# A nanobody at the acidic face of a DUF2283 protein

A glutamate sits on a strand of the target, a bacterial DUF2283 domain-containing protein, with two arginines and a tyrosine of the starting nanobody gathered around it. The effects on binding described here are estimated from computed structures and have not been tested experimentally.

Target: MNISYDKQADAMYIRFQEDKVEKTIKIQEGIIIDINSNGNLLGIELLDVSLKMPLESLSHIGFDFPIEKHKTLTSA

Starting nanobody: QVQLVESGGGLVQPGGSLRLSCAASGITGSIRYMGWYRQAPGKQRELVARSSFDGRTRYADSVKGRFTISRDNDKSTVYLQMNSLKPEDTAVYYCNIIIRLPPPGSYKSSWGQGTQVTVSS

That glutamate is the target's E45. Numbering is sequential along each chain, with no antibody scheme. Swapped residues always belong to the binder, and their contact partners to the target.

## CDR2 and the CDR3 tip

The first mutant is S52K+F53M+I98L. S52 grazes the target's D48, F53 rests on I32 and L47, and I98 on Q8 and A9. With these installed, the binder is predicted to be inferior. K52 forms a salt bridge with D48, but M53 has no steady partner and L98 keeps only A9. Lost packing may outweigh the new charge pair.

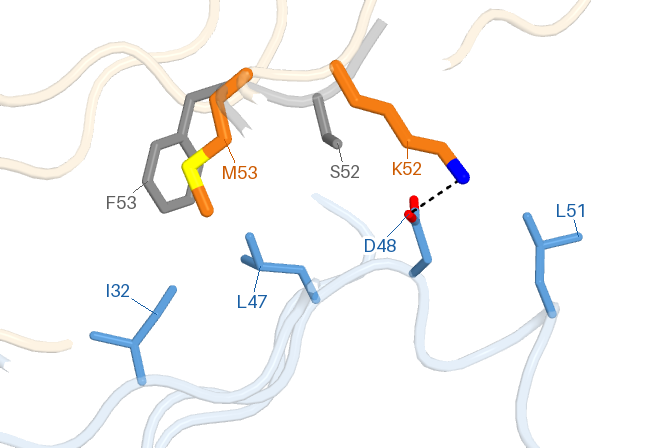
F53M and S52K near the target's I32, L47 and D48, with old side chains gray, new ones orange and target residues blue. Dashes in these pictures mark polar contacts in a single prediction; the text counts only contacts that most of the models share.

In R56K+G105L+S109L, R56 gives up a salt bridge to D48 and contact with E29, G105 skims S4 and Y13, and S109 hydrogen-bonds to Q8. When these swaps enter the running best, predicted binding declines. K56 hardly reaches the target, while L109 lies against Q8. L105 meets Y13, possibly displacing the binder's P104, which loses its contacts.

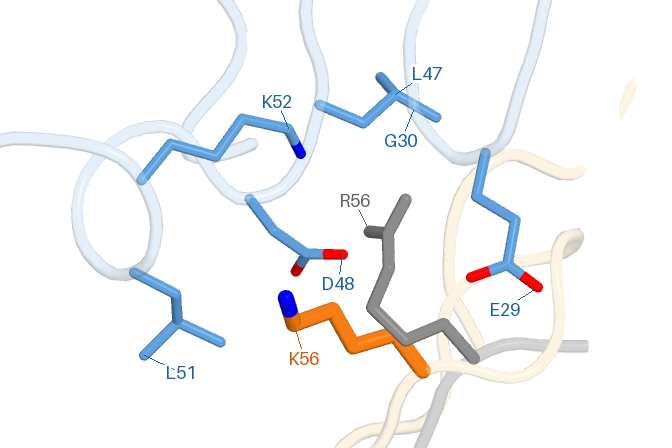
R56K near the target's E29, D48 and K52.

P104L+G105Y alters that glycine and P104, which nestles against Y13 and V21 and bonds through its backbone to R15. It yields a binder expected to grip far less firmly than the running best. No reliable pose emerges. Proline's rigidity and glycine's backbone freedom may together shape this loop.

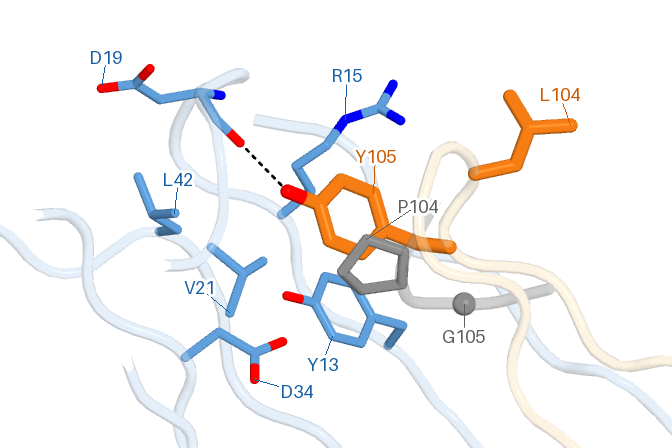
G105Y and P104L near the target's Y13, R15 and V21.

## The acidic patch and its borders

R32T+R50P replaces R32, which pairs with E45 and leans on L47, and R50, which hydrogen-bonds to the backbone of Q8. My read is a probable large loss in predicted affinity. The complex cannot be modeled with confidence. Threonine cannot make the salt bridge, and proline may distort the binder's strand.

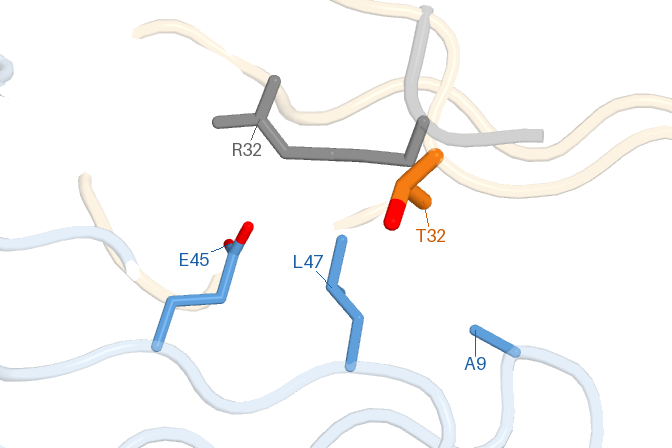
R32T near the target's E45 and L47.

F53M+G105L revisits the phenylalanine on I32 and L47 and the glycine beside Y13. With both installed, the binder is expected to prove inferior. M53 keeps only I32. L105 again takes up Y13 while the binder's P104 loses Y13 and R15, suggesting crowding in the loop.

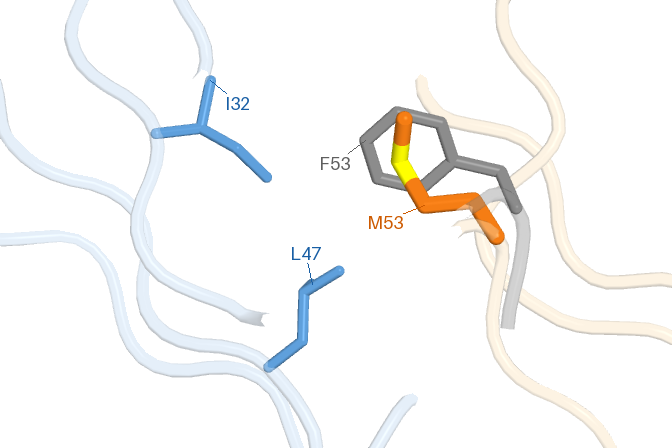
F53M near the target's I32 and L47.

R32N+R58Q+R100D exchanges arginines that form salt bridges: R32 with E45, R58 with D10, and R100 with D34 and E45. When it is introduced, predicted binding declines sharply. There is no dependable pose to inspect, but stripping positive charge and aiming an aspartate at an acidic surface is a likely cause.

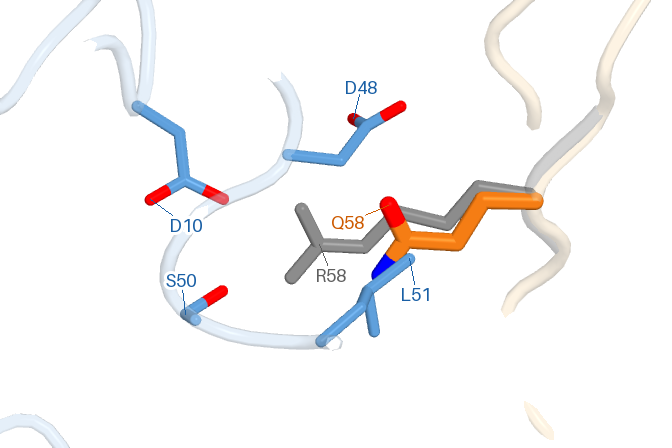
R58Q near the target's D10, D48 and S50, with the mutant laid onto the earlier design's pose.

Y33R+R50K changes R50, bonded to Q8, and Y33, which touches A9, L47 and D48 and bonds to the backbones of A9 and D48. It yields a binder predicted to grip about as firmly as the running best, which stays in place. K50 has no steady contact, but R33 takes over the bond to Q8's backbone, perhaps compensating.

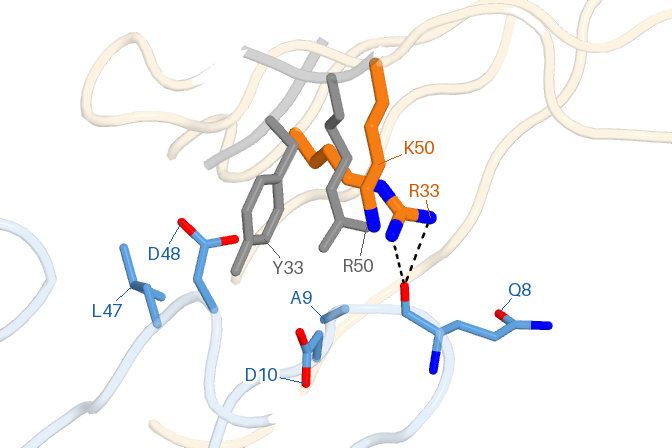
Y33R and R50K near the target's Q8, A9 and D48.

## The flanks of the site

In R56L+P103Y, the outgoing R56 pairs with D48 but also sits near the target's like-charged K52, and P103 has no steady partner. My read is a probable gain in predicted affinity, and this mutant becomes the running best. Y103 lies against R15 and E18 and hydrogen-bonds to both, while L56 makes only glancing contact. The added surface, relief of repulsion, or both could be responsible.

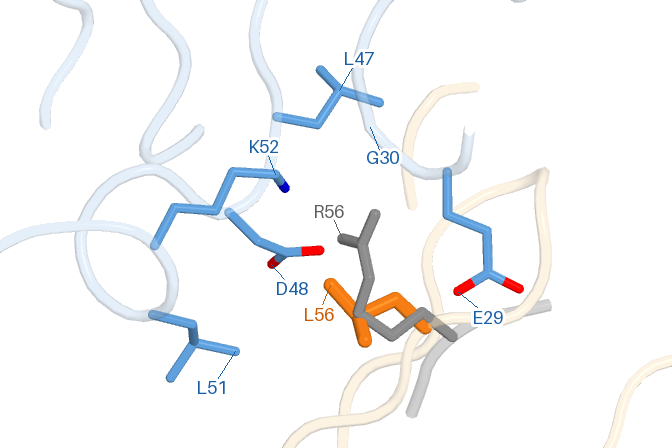
R56L near the target's E29, D48 and K52.

F53V+I98L changes the side chains resting on I32 and L47 and on A9, respectively. With the pair installed, the model predicts an inferior binder. V53 scarcely reaches L47, and L98 keeps A9. The binder's R58 also loses a salt bridge to D48, so the cost may be partly indirect.

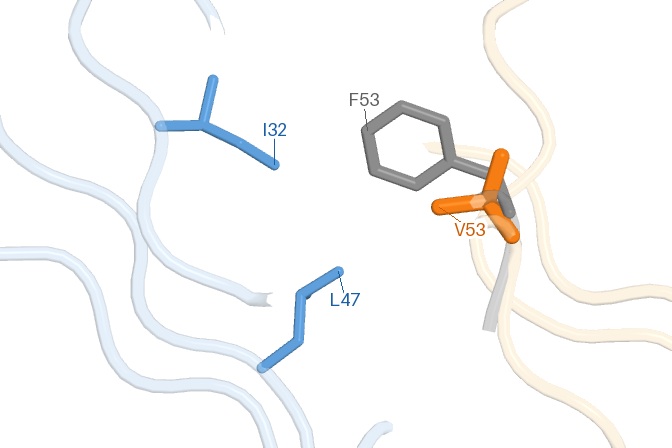
F53V near the target's I32 and L47.

Y103S+Y107F replaces the tyrosine on R15 and E18, along with Y107, which covers D6, A9, A11 and E45 and hydrogen-bonds to E45. When both swaps are made, computed binding falls steeply. S103 loses its hold, and F107 keeps the packing but lacks the hydroxyl for E45. Either loss could matter.

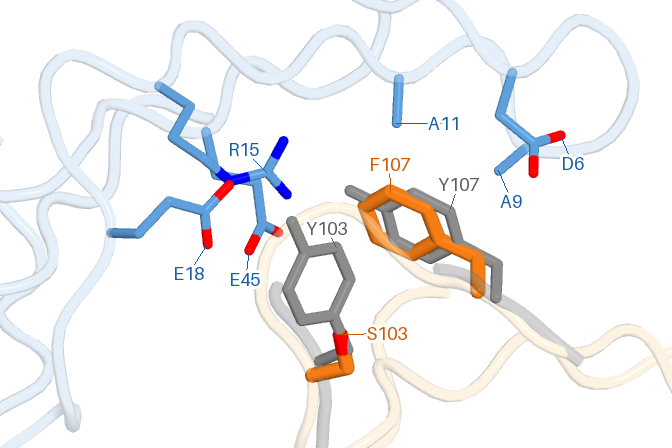
Y107F and Y103S near the target's R15, E18 and E45.

R50N+L56I+P104A alters R50, now bonded to the backbones of Q8 and A9, the lightly engaged L56, and P104 on Y13, V21 and R15. The resulting binder is predicted to grip far less firmly. I56 meets D48, but N50 has no steady partner, A104 loses V21, and the binder's Y103 leaves R15. The shorter side chains may loosen separate parts of the interface.

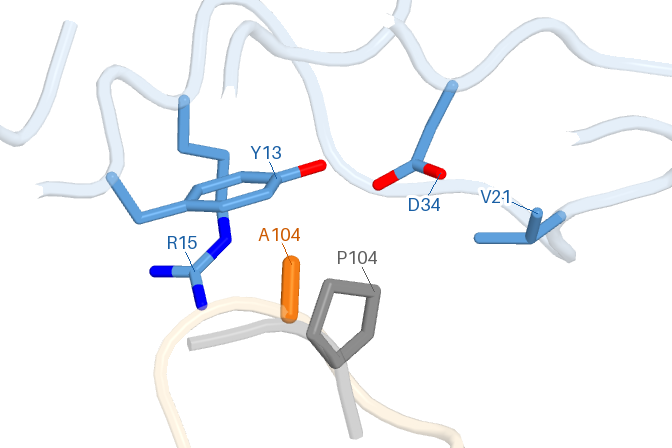
P104A near the target's Y13, R15 and V21.

R32E+D54E changes the arginine paired with E45 and also D54, which touches K26 and E29 and bonds to the backbone of G30. I read the prediction as a large loss in affinity. E32 sets a negative charge beside E45, probably trading attraction for repulsion, and E54 retains only K26.

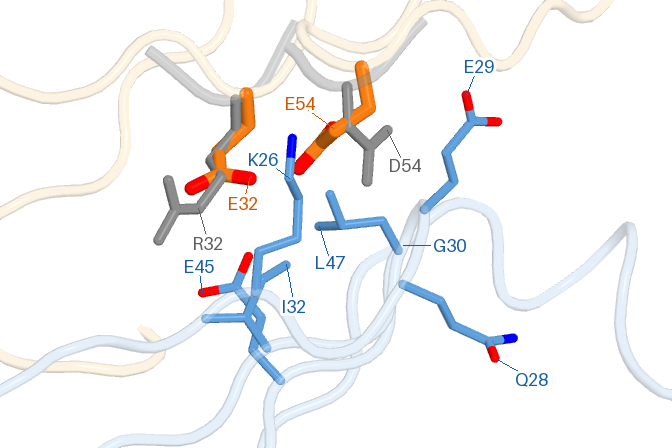
D54E and R32E near the target's K26, G30 and E45.

## Around the target's Q8, E29 and D48

S52N+I99V+S106L starts from S52, which brushes D48, and two residues without steady contacts. With these installed, the binder is predicted to be superior, and all three carry forward. N52 hydrogen-bonds to E29 and D48, as suits an amide donor between carboxylates. That is the visible gain, although V99 and L106, still without partners, might affect loop shape.

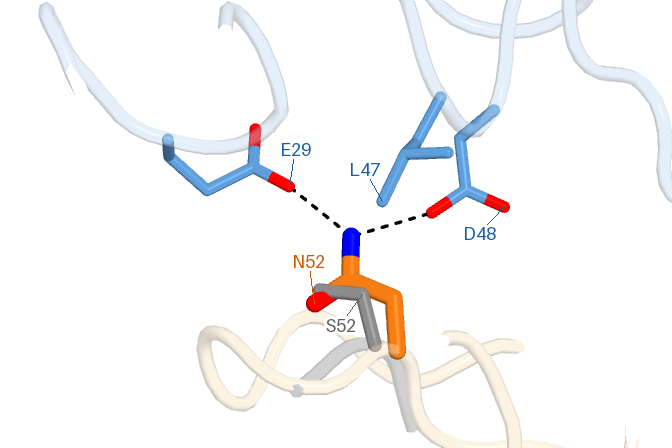
S52N near the target's E29 and D48.

R50F+G105S replaces the arginine bonded to Q8 and the glycine skimming S4, Y13 and R15. When it enters the running best, predicted binding declines sharply. The pose shifts: F50 finds no steady partner, S105 meets Y13 and E18, and the binder's Y33 loses backbone bonds to A9 and D10. The new contacts apparently cannot repay that disruption.

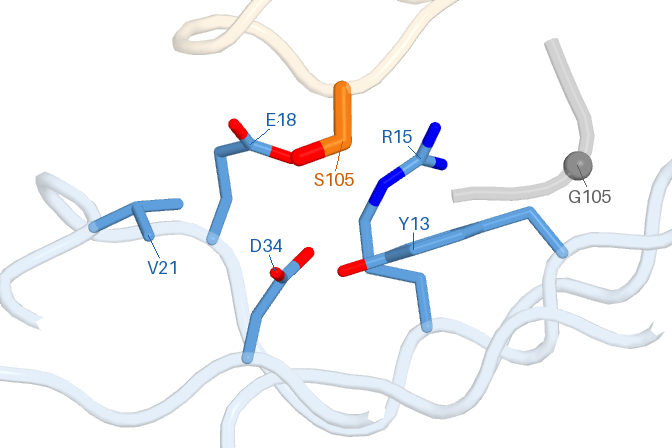
G105S near the target's Y13, R15 and E18, with the old binder laid onto the new pose.

R50L+L56K changes the same arginine and L56, which now rests on E29 and D48. It yields a binder expected to grip far less firmly. L50 cannot donate a side-chain hydrogen bond to Q8, K56 only grazes E29, and the binder's N52 loses E29. Nearby acids alone seem insufficient to hold a lysine here.

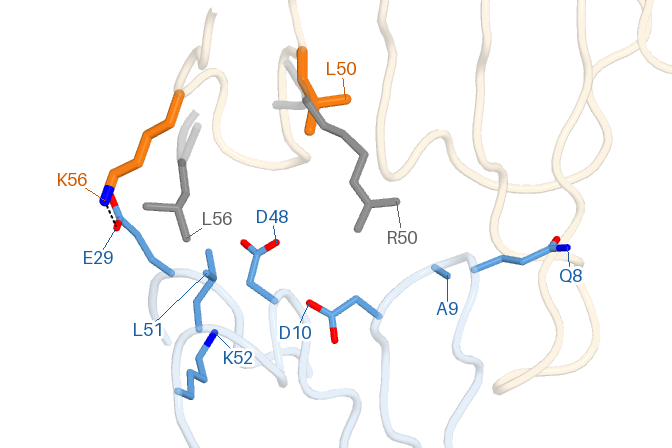
L56K and R50L near the target's Q8, E29 and D48.

In G29L+F53I, the binder's G29 has no steady contact, while F53 lies against K26, I32 and L47. My read is a probable gain in predicted affinity, and both swaps join the running best. L29 stays unengaged and I53 only brushes L47. The binder's R32 gains I32 and its D54 escapes the like charge of E29, but the contacts do not fully explain the result.

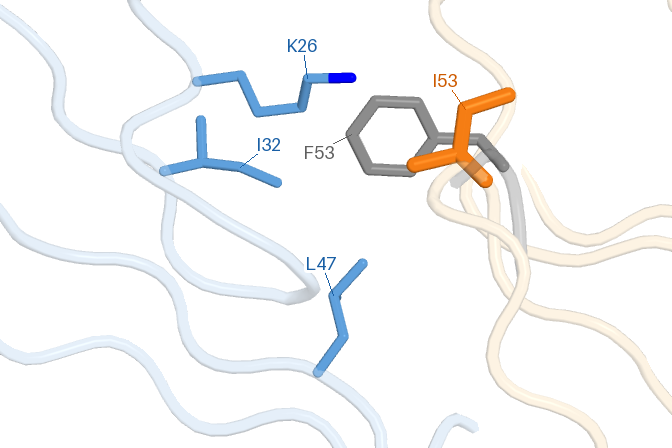
F53I near the target's K26, I32 and L47.

R50W+I98V swaps the arginine bonded to Q8 and the isoleucine on A9. With both installed, the binder is expected to be inferior. W50 and V98 each touch A9, but the Q8 bond disappears, and the binder's N52 and L56 lose E29. Nonpolar contact appears a poor substitute for that polar network.

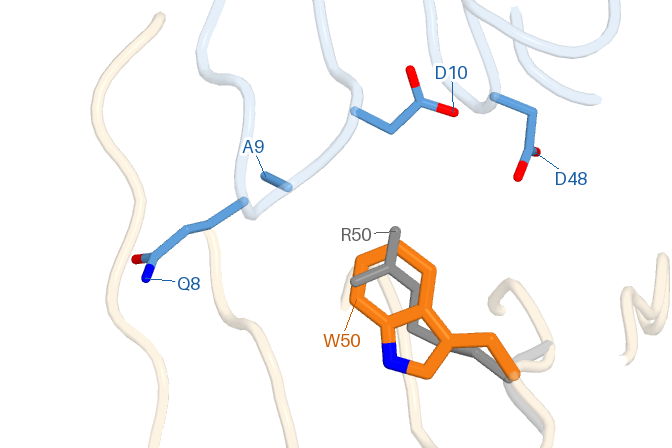
R50W near the target's Q8 and A9.

L56Y+G105Y replaces the leucine on E29, D48 and L51 and the glycine beside Y13. When it is introduced, modeled binding drops heavily. Y56 keeps the same partners. Y105 meets Y13 while the binder's P104 loses Y13 and R15, again suggesting that a side chain here unsettles the loop.

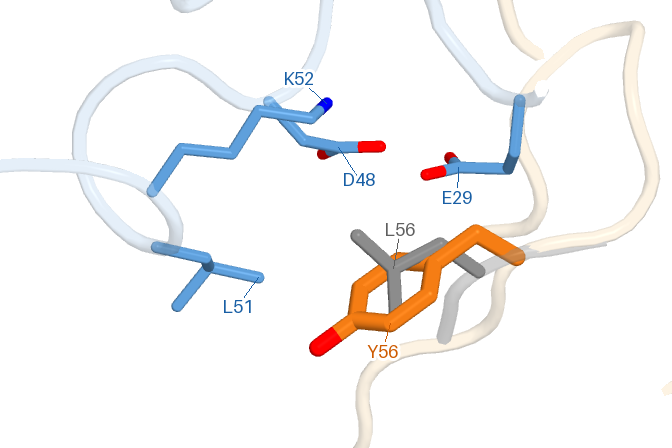
L56Y near the target's E29, D48 and L51.

R50L+D54Q removes the arginine bonded to Q8 and the aspartate that now forms a salt bridge with K26. It yields a binder predicted to grip far less firmly. L50 has no steady contact. Q54 bonds to the backbones of Q28 and G30 but is uncharged, so losing the salt bridge may compound the loss at Q8.

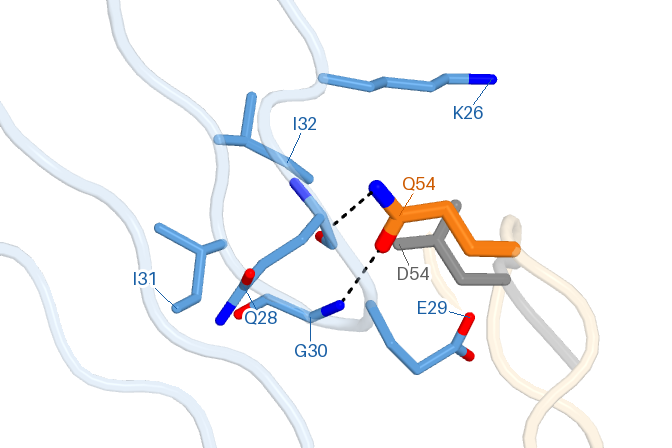
D54Q near the target's K26, Q28 and G30.

## The assembled interface

The best design carries G29L+S52N+F53I+R56L+I99V+P103Y+S106L. Its modeled interface is confident, and it is predicted to bind far better than the start.

Final nanobody: QVQLVESGGGLVQPGGSLRLSCAASGITLSIRYMGWYRQAPGKQRELVARSNIDGLTRYADSVKGRFTISRDNDKSTVYLQMNSLKPEDTAVYYCNIIVRLPYPGLYKSSWGQGTQVTVSS

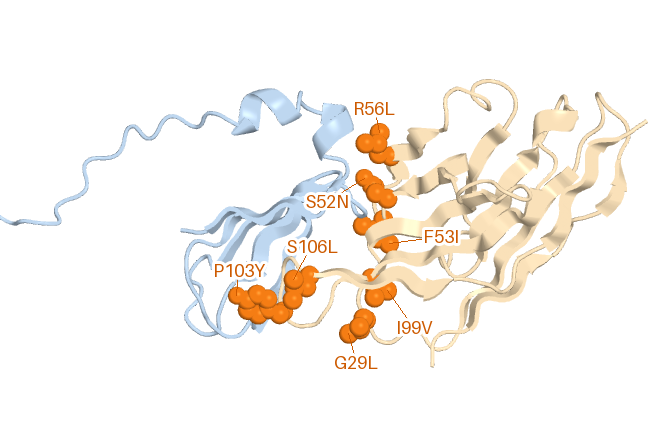
The final complex, with the target pale blue, the binder pale orange and side chains that differ from the start as orange spheres.

No swap was made alone, so individual roles remain inferences. The predictions favor arginines at binder positions 32, 58 and 100, facing the target's E45, D10, D48 and D34, and the hydroxyl of Y107 at E45. They also favor a long donor for the backbone of the target's Q8, supplied by R50 alongside Y33, with I98 against A9.

On one flank, the favored binder residues are N52 between the target's E29 and D48, D54 opposite K26, and an uncharged L56. Position 53 seems not to need a ring, since isoleucine serves in the company of L29. On the other flank, the predictions favor Y103 against the target's R15 and E18, followed by P104 and G105 beside Y13.

The changes they disfavor are negative charge facing the target's E45, nonpolar or short residues at binder position 50, and any tested side chain in place of G105.